A tryptophan with a tyrosine beside it marks this mostly helical site on the target, a bacterial VapC family toxin from a type II toxin-antitoxin system. The binder is a 113-residue nanobody, numbered sequentially rather than by an antibody scheme. Nothing here has been tested at the bench: all structures and effects on binding are computed.

Target: MKTIAIDASVVLKWYLDDESHGSEALTLLNSFVANEIELVAPALLEYEVISGLIIAQRRGRIPEPTLADAISAFQALNIRMEDISALGLRILFYSKKYDRSAYDAAYLAVAEQVKADFITADRALYNAVHNDLNWVKLIQA

Starting nanobody: QVQLVESGGGLVQPGRSLRLSCAASGYNFSVLIYAWYRQAPGKQRELVASITIVGITYYADSVKGRFTISRDNGKNTVYLQMNSLKPEDTAVYYCNVKGSNYWGQGTQVTVSS

At the outset, the binder's CDR1 lies against target L26, N30, V33 and L77. CDR2 meets target Y15, T66 and A70, and CDR3 reaches N30, A34 and E36. Each round makes substitutions in the reference, the best design so far, and is compared with it.

## Round 1

With L32W/Y102H, the modelled interface deteriorates. In the reference, binder L32 rests on target N30 and V33, while binder Y102 lies on target A34 and hydrogen-bonds to E36. The variant cannot be placed reliably, so crowding by the tryptophan is only a guess.

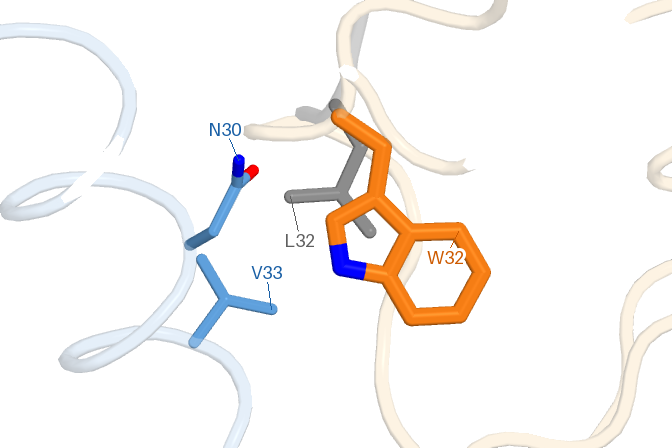
L32W near target N30 and V33, overlaid on the reference pose, with the old side chain gray, the new one orange and target residues blue. Dashes in these pictures mark polar contacts in a single prediction; only those that persist from model to model count as bonds in the text.

## Round 2

V54E/G99S is predicted to weaken binding. Binder V54 in CDR2 sits against target T66 and A70, and binder G99 in CDR3 only grazes target T27 and N30. A charge may be unwelcome in the valine's largely nonpolar surroundings, but no dependable pose emerges to show it.

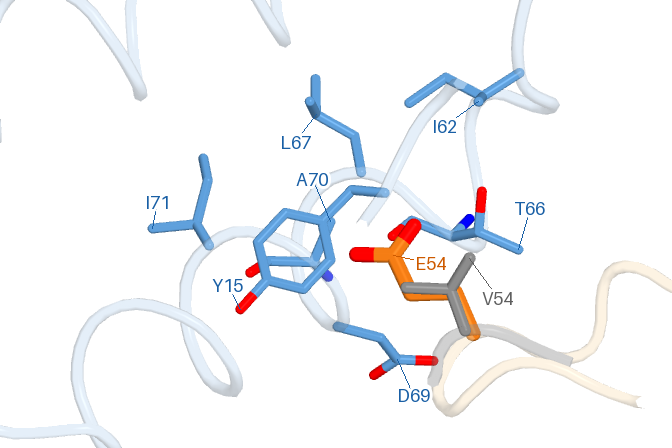
V54E overlaid on the reference pose, near target Y15, T66, D69 and A70.

## Round 3

V54T/G99L gives a predicted loss. Threonine keeps the valine's shape but brings a hydroxyl toward target T66 and A70, while leucine adds bulk near target N30. The binder's placement is again uncertain, and neither substitution can be singled out.

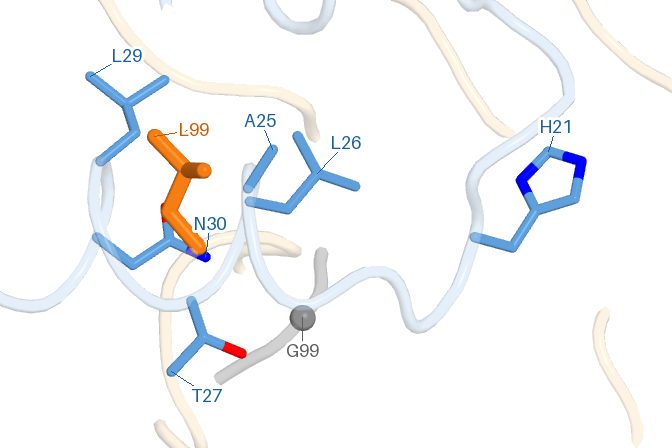
G99L overlaid on the reference pose, near target L26, T27 and N30.

## Round 4

V31G/L32R is predicted to destabilize the complex. Binder V31 and L32 together cover target N30, V33 and L77. Deleting one side chain and charging the other plausibly spoils this hydrophobic cover, though the variant has no trustworthy pose.

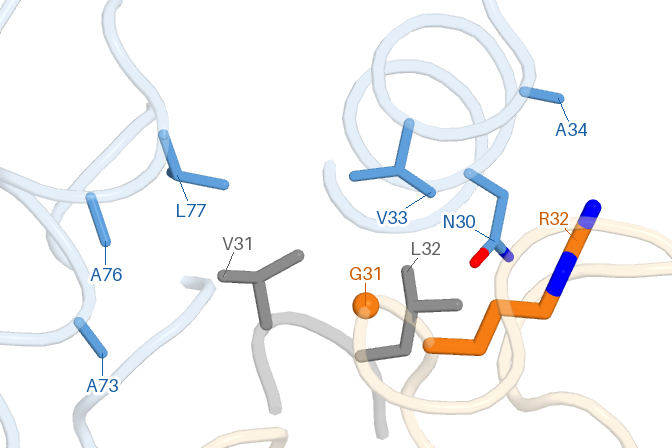
V31G/L32R with target N30, V33 and L77.

## Round 5

G99F/Y102W brings a large predicted gain and becomes the reference. Where glycine hardly reached the target, binder F99 lies against target S23 and L26 and makes a backbone hydrogen bond to N30. Binder W102 stays on target A34 but gives up the tyrosine's hydrogen bond to E36. The newly covered surface is a likely explanation, although the two substitutions are not tested separately.

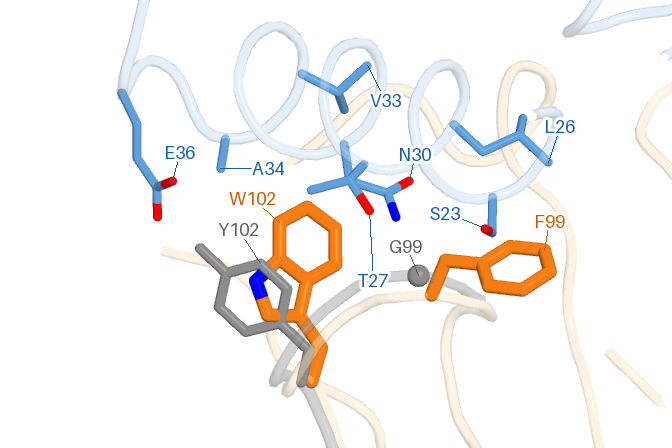
G99F/Y102W with target S23, L26, N30, A34 and E36.

## Round 6

The modelled interface deteriorates with Y27T/T52H. Binder T52 only skimmed target D17, whereas H52 hydrogen-bonds to the backbone of target W14 and leans on Y15. In CDR1, however, the short T27 almost loses target V33, which the tyrosine covered. That loss may outweigh the new contacts.

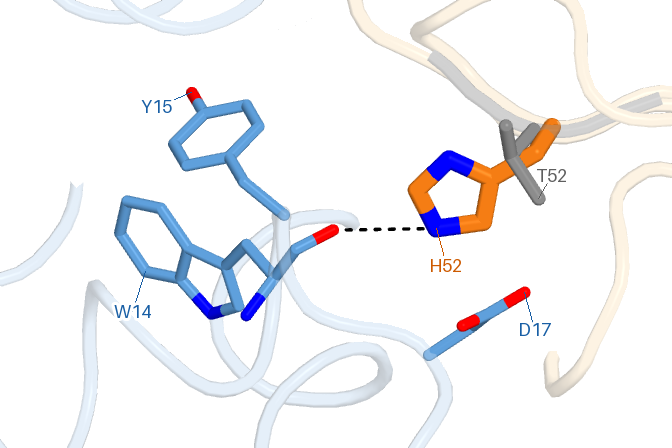
T52H with target W14, Y15 and D17.

## Round 7

S30T/L32F/I53V is predicted to weaken binding sharply. In the reference, binder S30 brushes target A73, binder L32 meets target V33, and binder I53 rests on target W14 and Y15. The substitutions look conservative, but they leave no reliable pose from which to read a cause.

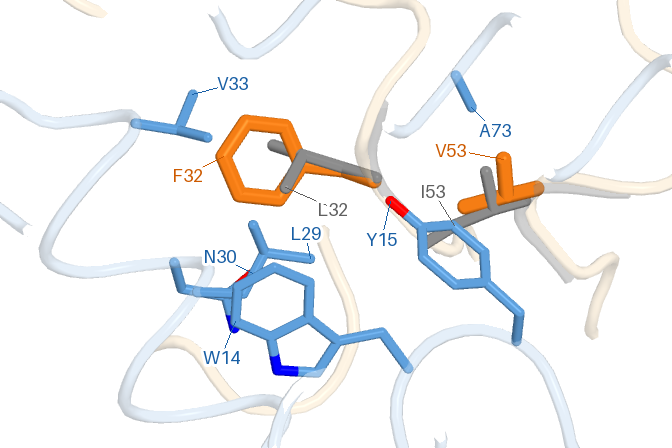
L32F/I53V overlaid on the reference pose, near target W14, Y15 and V33.

## Round 8

N28I/I33V/Y58K is predicted to stabilize the complex, and all three substitutions carry forward. Binder I28 settles on target A76, which the asparagine scarcely reached, and binder V33 keeps the contact with target L26. Binder K58 trades the tyrosine's packing and hydrogen bond at target D17 for contact with E19. Elsewhere, binder W102 gains target V33, while binder V54 loses target T66 and D69. A nonpolar partner for the alanine and a positive charge near an acidic loop could both help.

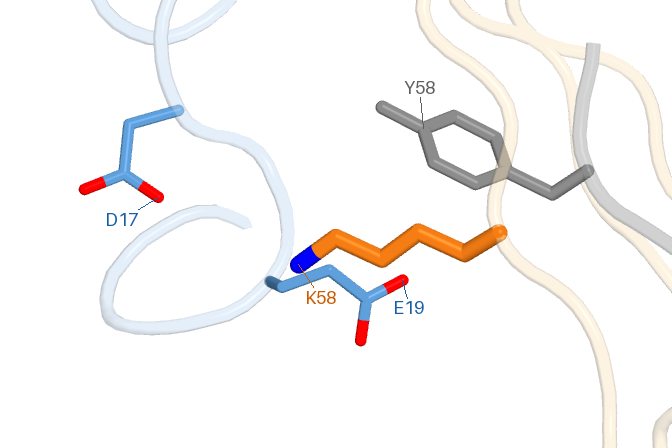
Y58K with target D17 and E19.

## Round 9

With V33M/K58R the modelled interface improves, making this the new reference. Both positions actually loosen: binder M33 only grazes target L26, and binder R58 leaves target E19 for a faint contact with D17. Binder W102 also loses target N30. The benefit may be indirect, since in CDR2, I53 gains target W14, V54 regains target T66 and I56 picks up target D17.

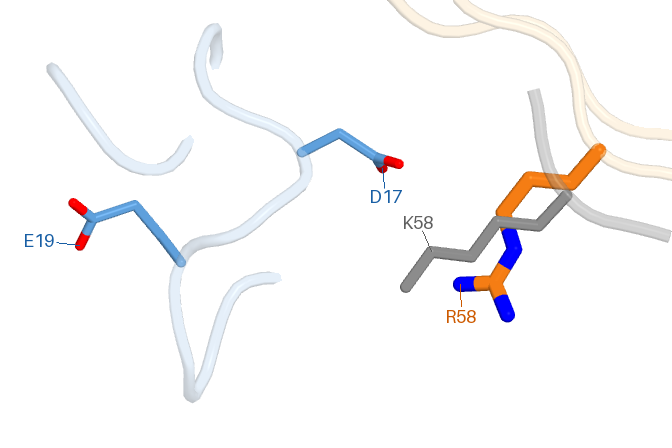
K58R with target D17 and E19.

## Round 10

V31I/F99M produces a large predicted loss. Binder I31 keeps target A73 and L77 and adds V33. Binder M99 retains the phenylalanine's contacts with target S23, L26 and N30, and binder M33 closes on target L26. These contacts do not explain the loss, though a flexible methionine may fit less well than a flat ring.

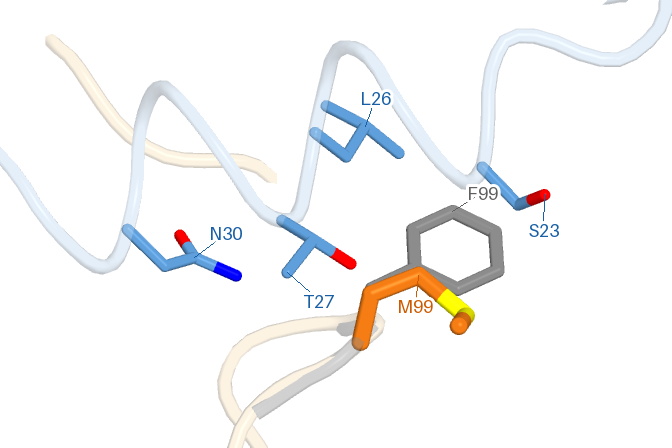
F99M with target S23, L26, T27 and N30.

## Round 11

Y27D/F99I/W102M is predicted to destabilize the complex severely. It removes aromatic rings that cover target V33 (binder Y27 and W102), A34 (binder W102), and S23 and L26 (binder F99). Lost nonpolar packing is a reasonable inference, but the model finds no convincing placement for the variant.

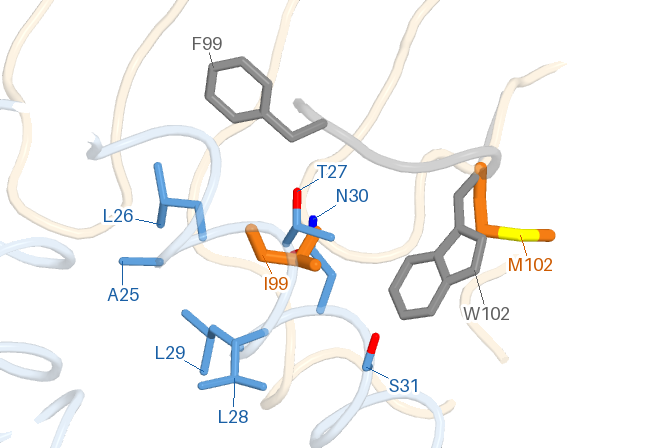
F99I/W102M overlaid on the reference pose, near target L26, T27 and N30.

## Round 12

The outcome of Y27E/I56V is a predicted loss. Binder V56 still rests on target D17, as the isoleucine did. Binder E27 makes no lasting contact, and binder W102 also slips off target V33. Uncovering that valine is the likelier cause.

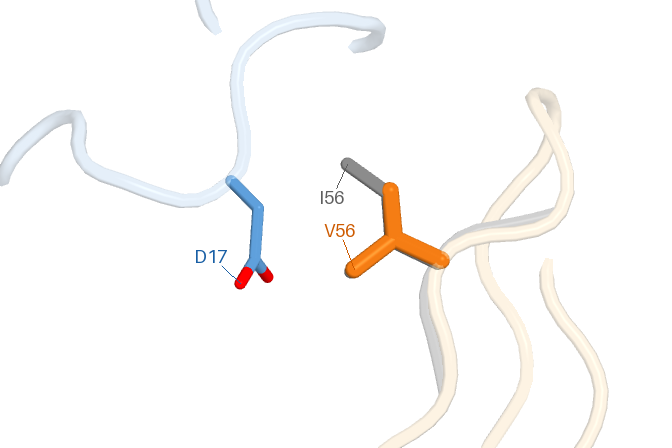
I56V with target D17.

## Round 13

L32I/S100F makes the modelled interface deteriorate markedly. Binder L32 fits against target L29 and V33, and the small binder S100 sits on target N30. Earlier branching at 32 or a ring at 100 might disturb this fit, but the pose is too uncertain to tell.

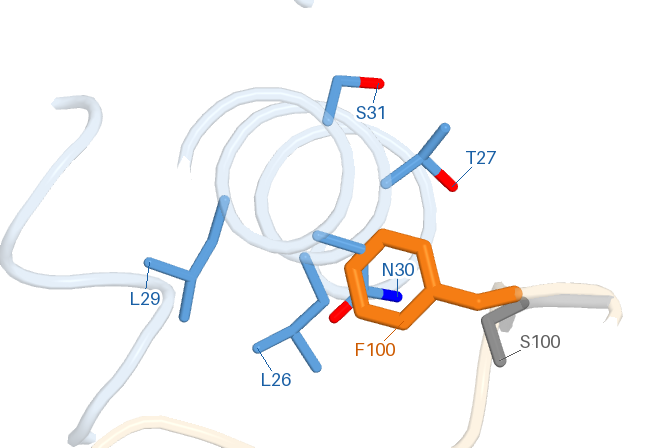
S100F overlaid on the reference pose, near target L26, L29 and N30.

## Round 14

I28V/S30M/I53L is predicted to weaken binding greatly. The pose shifts, with binder residue 28 moving from target A76 to V33, and binder M30 pressing on target D69 and A73. Binder L53 keeps target Y15 but exchanges W14 for A70. Binder Y27 and L32 both lose target V33, and binder V54 loses target A70. New contacts, including a hydrogen bond from binder R58 to the backbone of target D18, apparently fail to compensate.

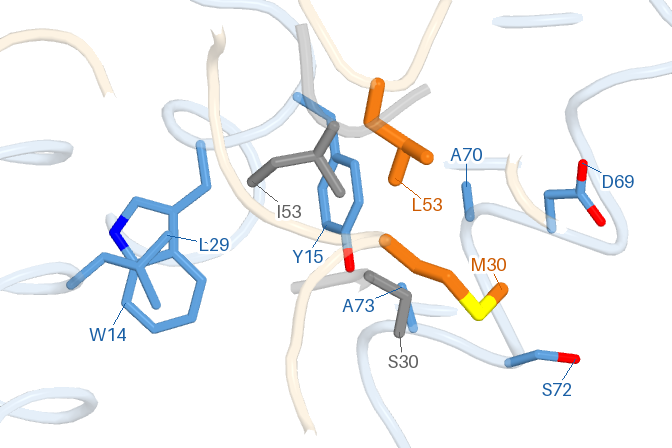
I53L/S30M with target W14, Y15, D69, A70 and A73.

## Round 15

K98Q/F99I yields a predicted loss. Both CDR3 positions keep their backbone hydrogen bonds to target N30, binder I99 still meets target S23 and L26, and binder W102 regains target N30. The contacts offer no explanation, though the missing ring or charge could matter.

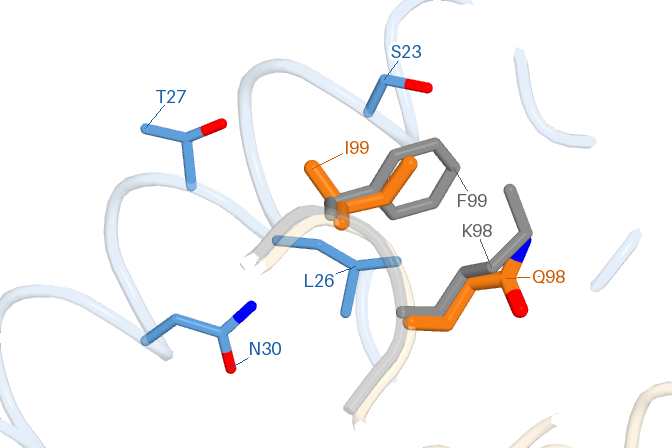
F99I/K98Q with target S23, L26, T27 and N30.

## Round 16

With S30T/V54F, a steep predicted loss follows. Binder T30 touches target A73 as lightly as the serine did. Binder F54 keeps target Y15 and A70 but leaves T66 and D69 to reach L16, L53 and I62. The ring may be too bulky for the valine's niche, although the threonine could also contribute.

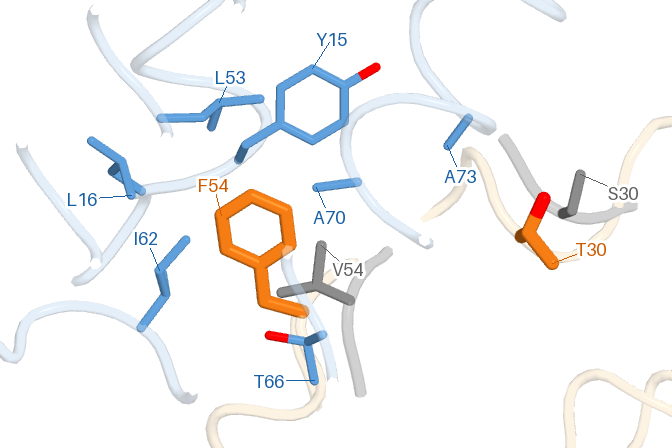
V54F/S30T with target Y15, L16, L53, I62, T66, A70 and A73.

## Round 17

Y27W/F99L is predicted to destabilize the complex. Binder W27 remains on target V33, and binder L99 keeps target S23, L26 and the backbone hydrogen bond to N30. The partners are unchanged, so any cause, such as a poorer fit without the phenyl ring, remains conjecture.

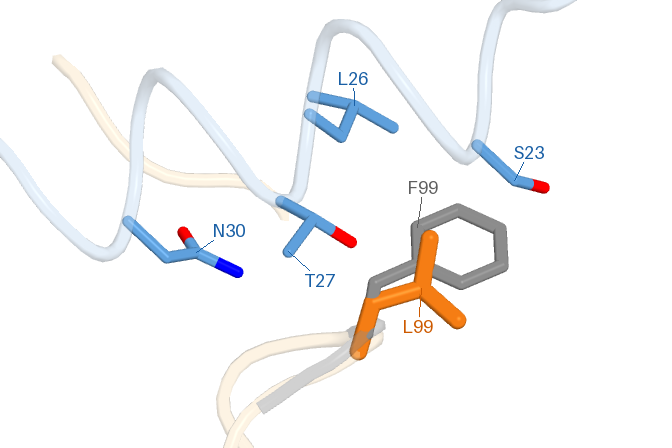
F99L with target S23, L26, T27 and N30.

## The resulting design

The best design is the one from round 9, which carries N28I/I33M/Y58R/G99F/Y102W relative to the start. Its interface is modelled with confidence, and it is predicted to bind far better than the starting nanobody.

Final sequence: QVQLVESGGGLVQPGRSLRLSCAASGYIFSVLMYAWYRQAPGKQRELVASITIVGITRYADSVKGRFTISRDNGKNTVYLQMNSLKPEDTAVYYCNVKFSNWWGQGTQVTVSS

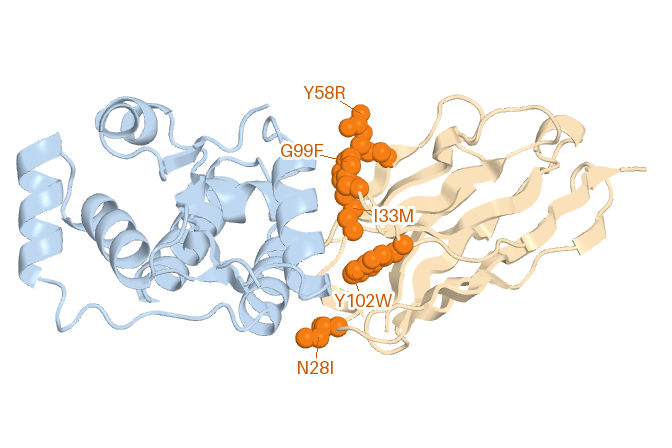
The final complex, with the target pale blue, the binder pale orange and the side chains that differ from the start as orange spheres.

## What the target wants

The predictions favor a largely nonpolar binder surface, although every round combines substitutions and single-position preferences are therefore inferred. In CDR3, they favor F99 over target S23 and L26, W102 over target V33 and A34, and a small S100. The backbone at binder positions 98 and 99 hydrogen-bonds to target N30.

In CDR1, Y27 and L32 cover target V33, with aliphatic I28 on target A76 and V31 on target A73 and L77. In CDR2, I53 meets target W14 and Y15, a compact V54 fits among target Y15, T66, D69 and A70, and I56 rests on target D17. A basic residue at binder position 58 appears compatible with the target's acidic loop.

The predictions disfavor designs with small or acidic residues at binder position 27, replacements for L32 or I53, polar or bulky residues at 54, or non-aromatic substitutes for F99. Extra contacts alone do not ensure a predicted gain, particularly when target V33 loses its cover.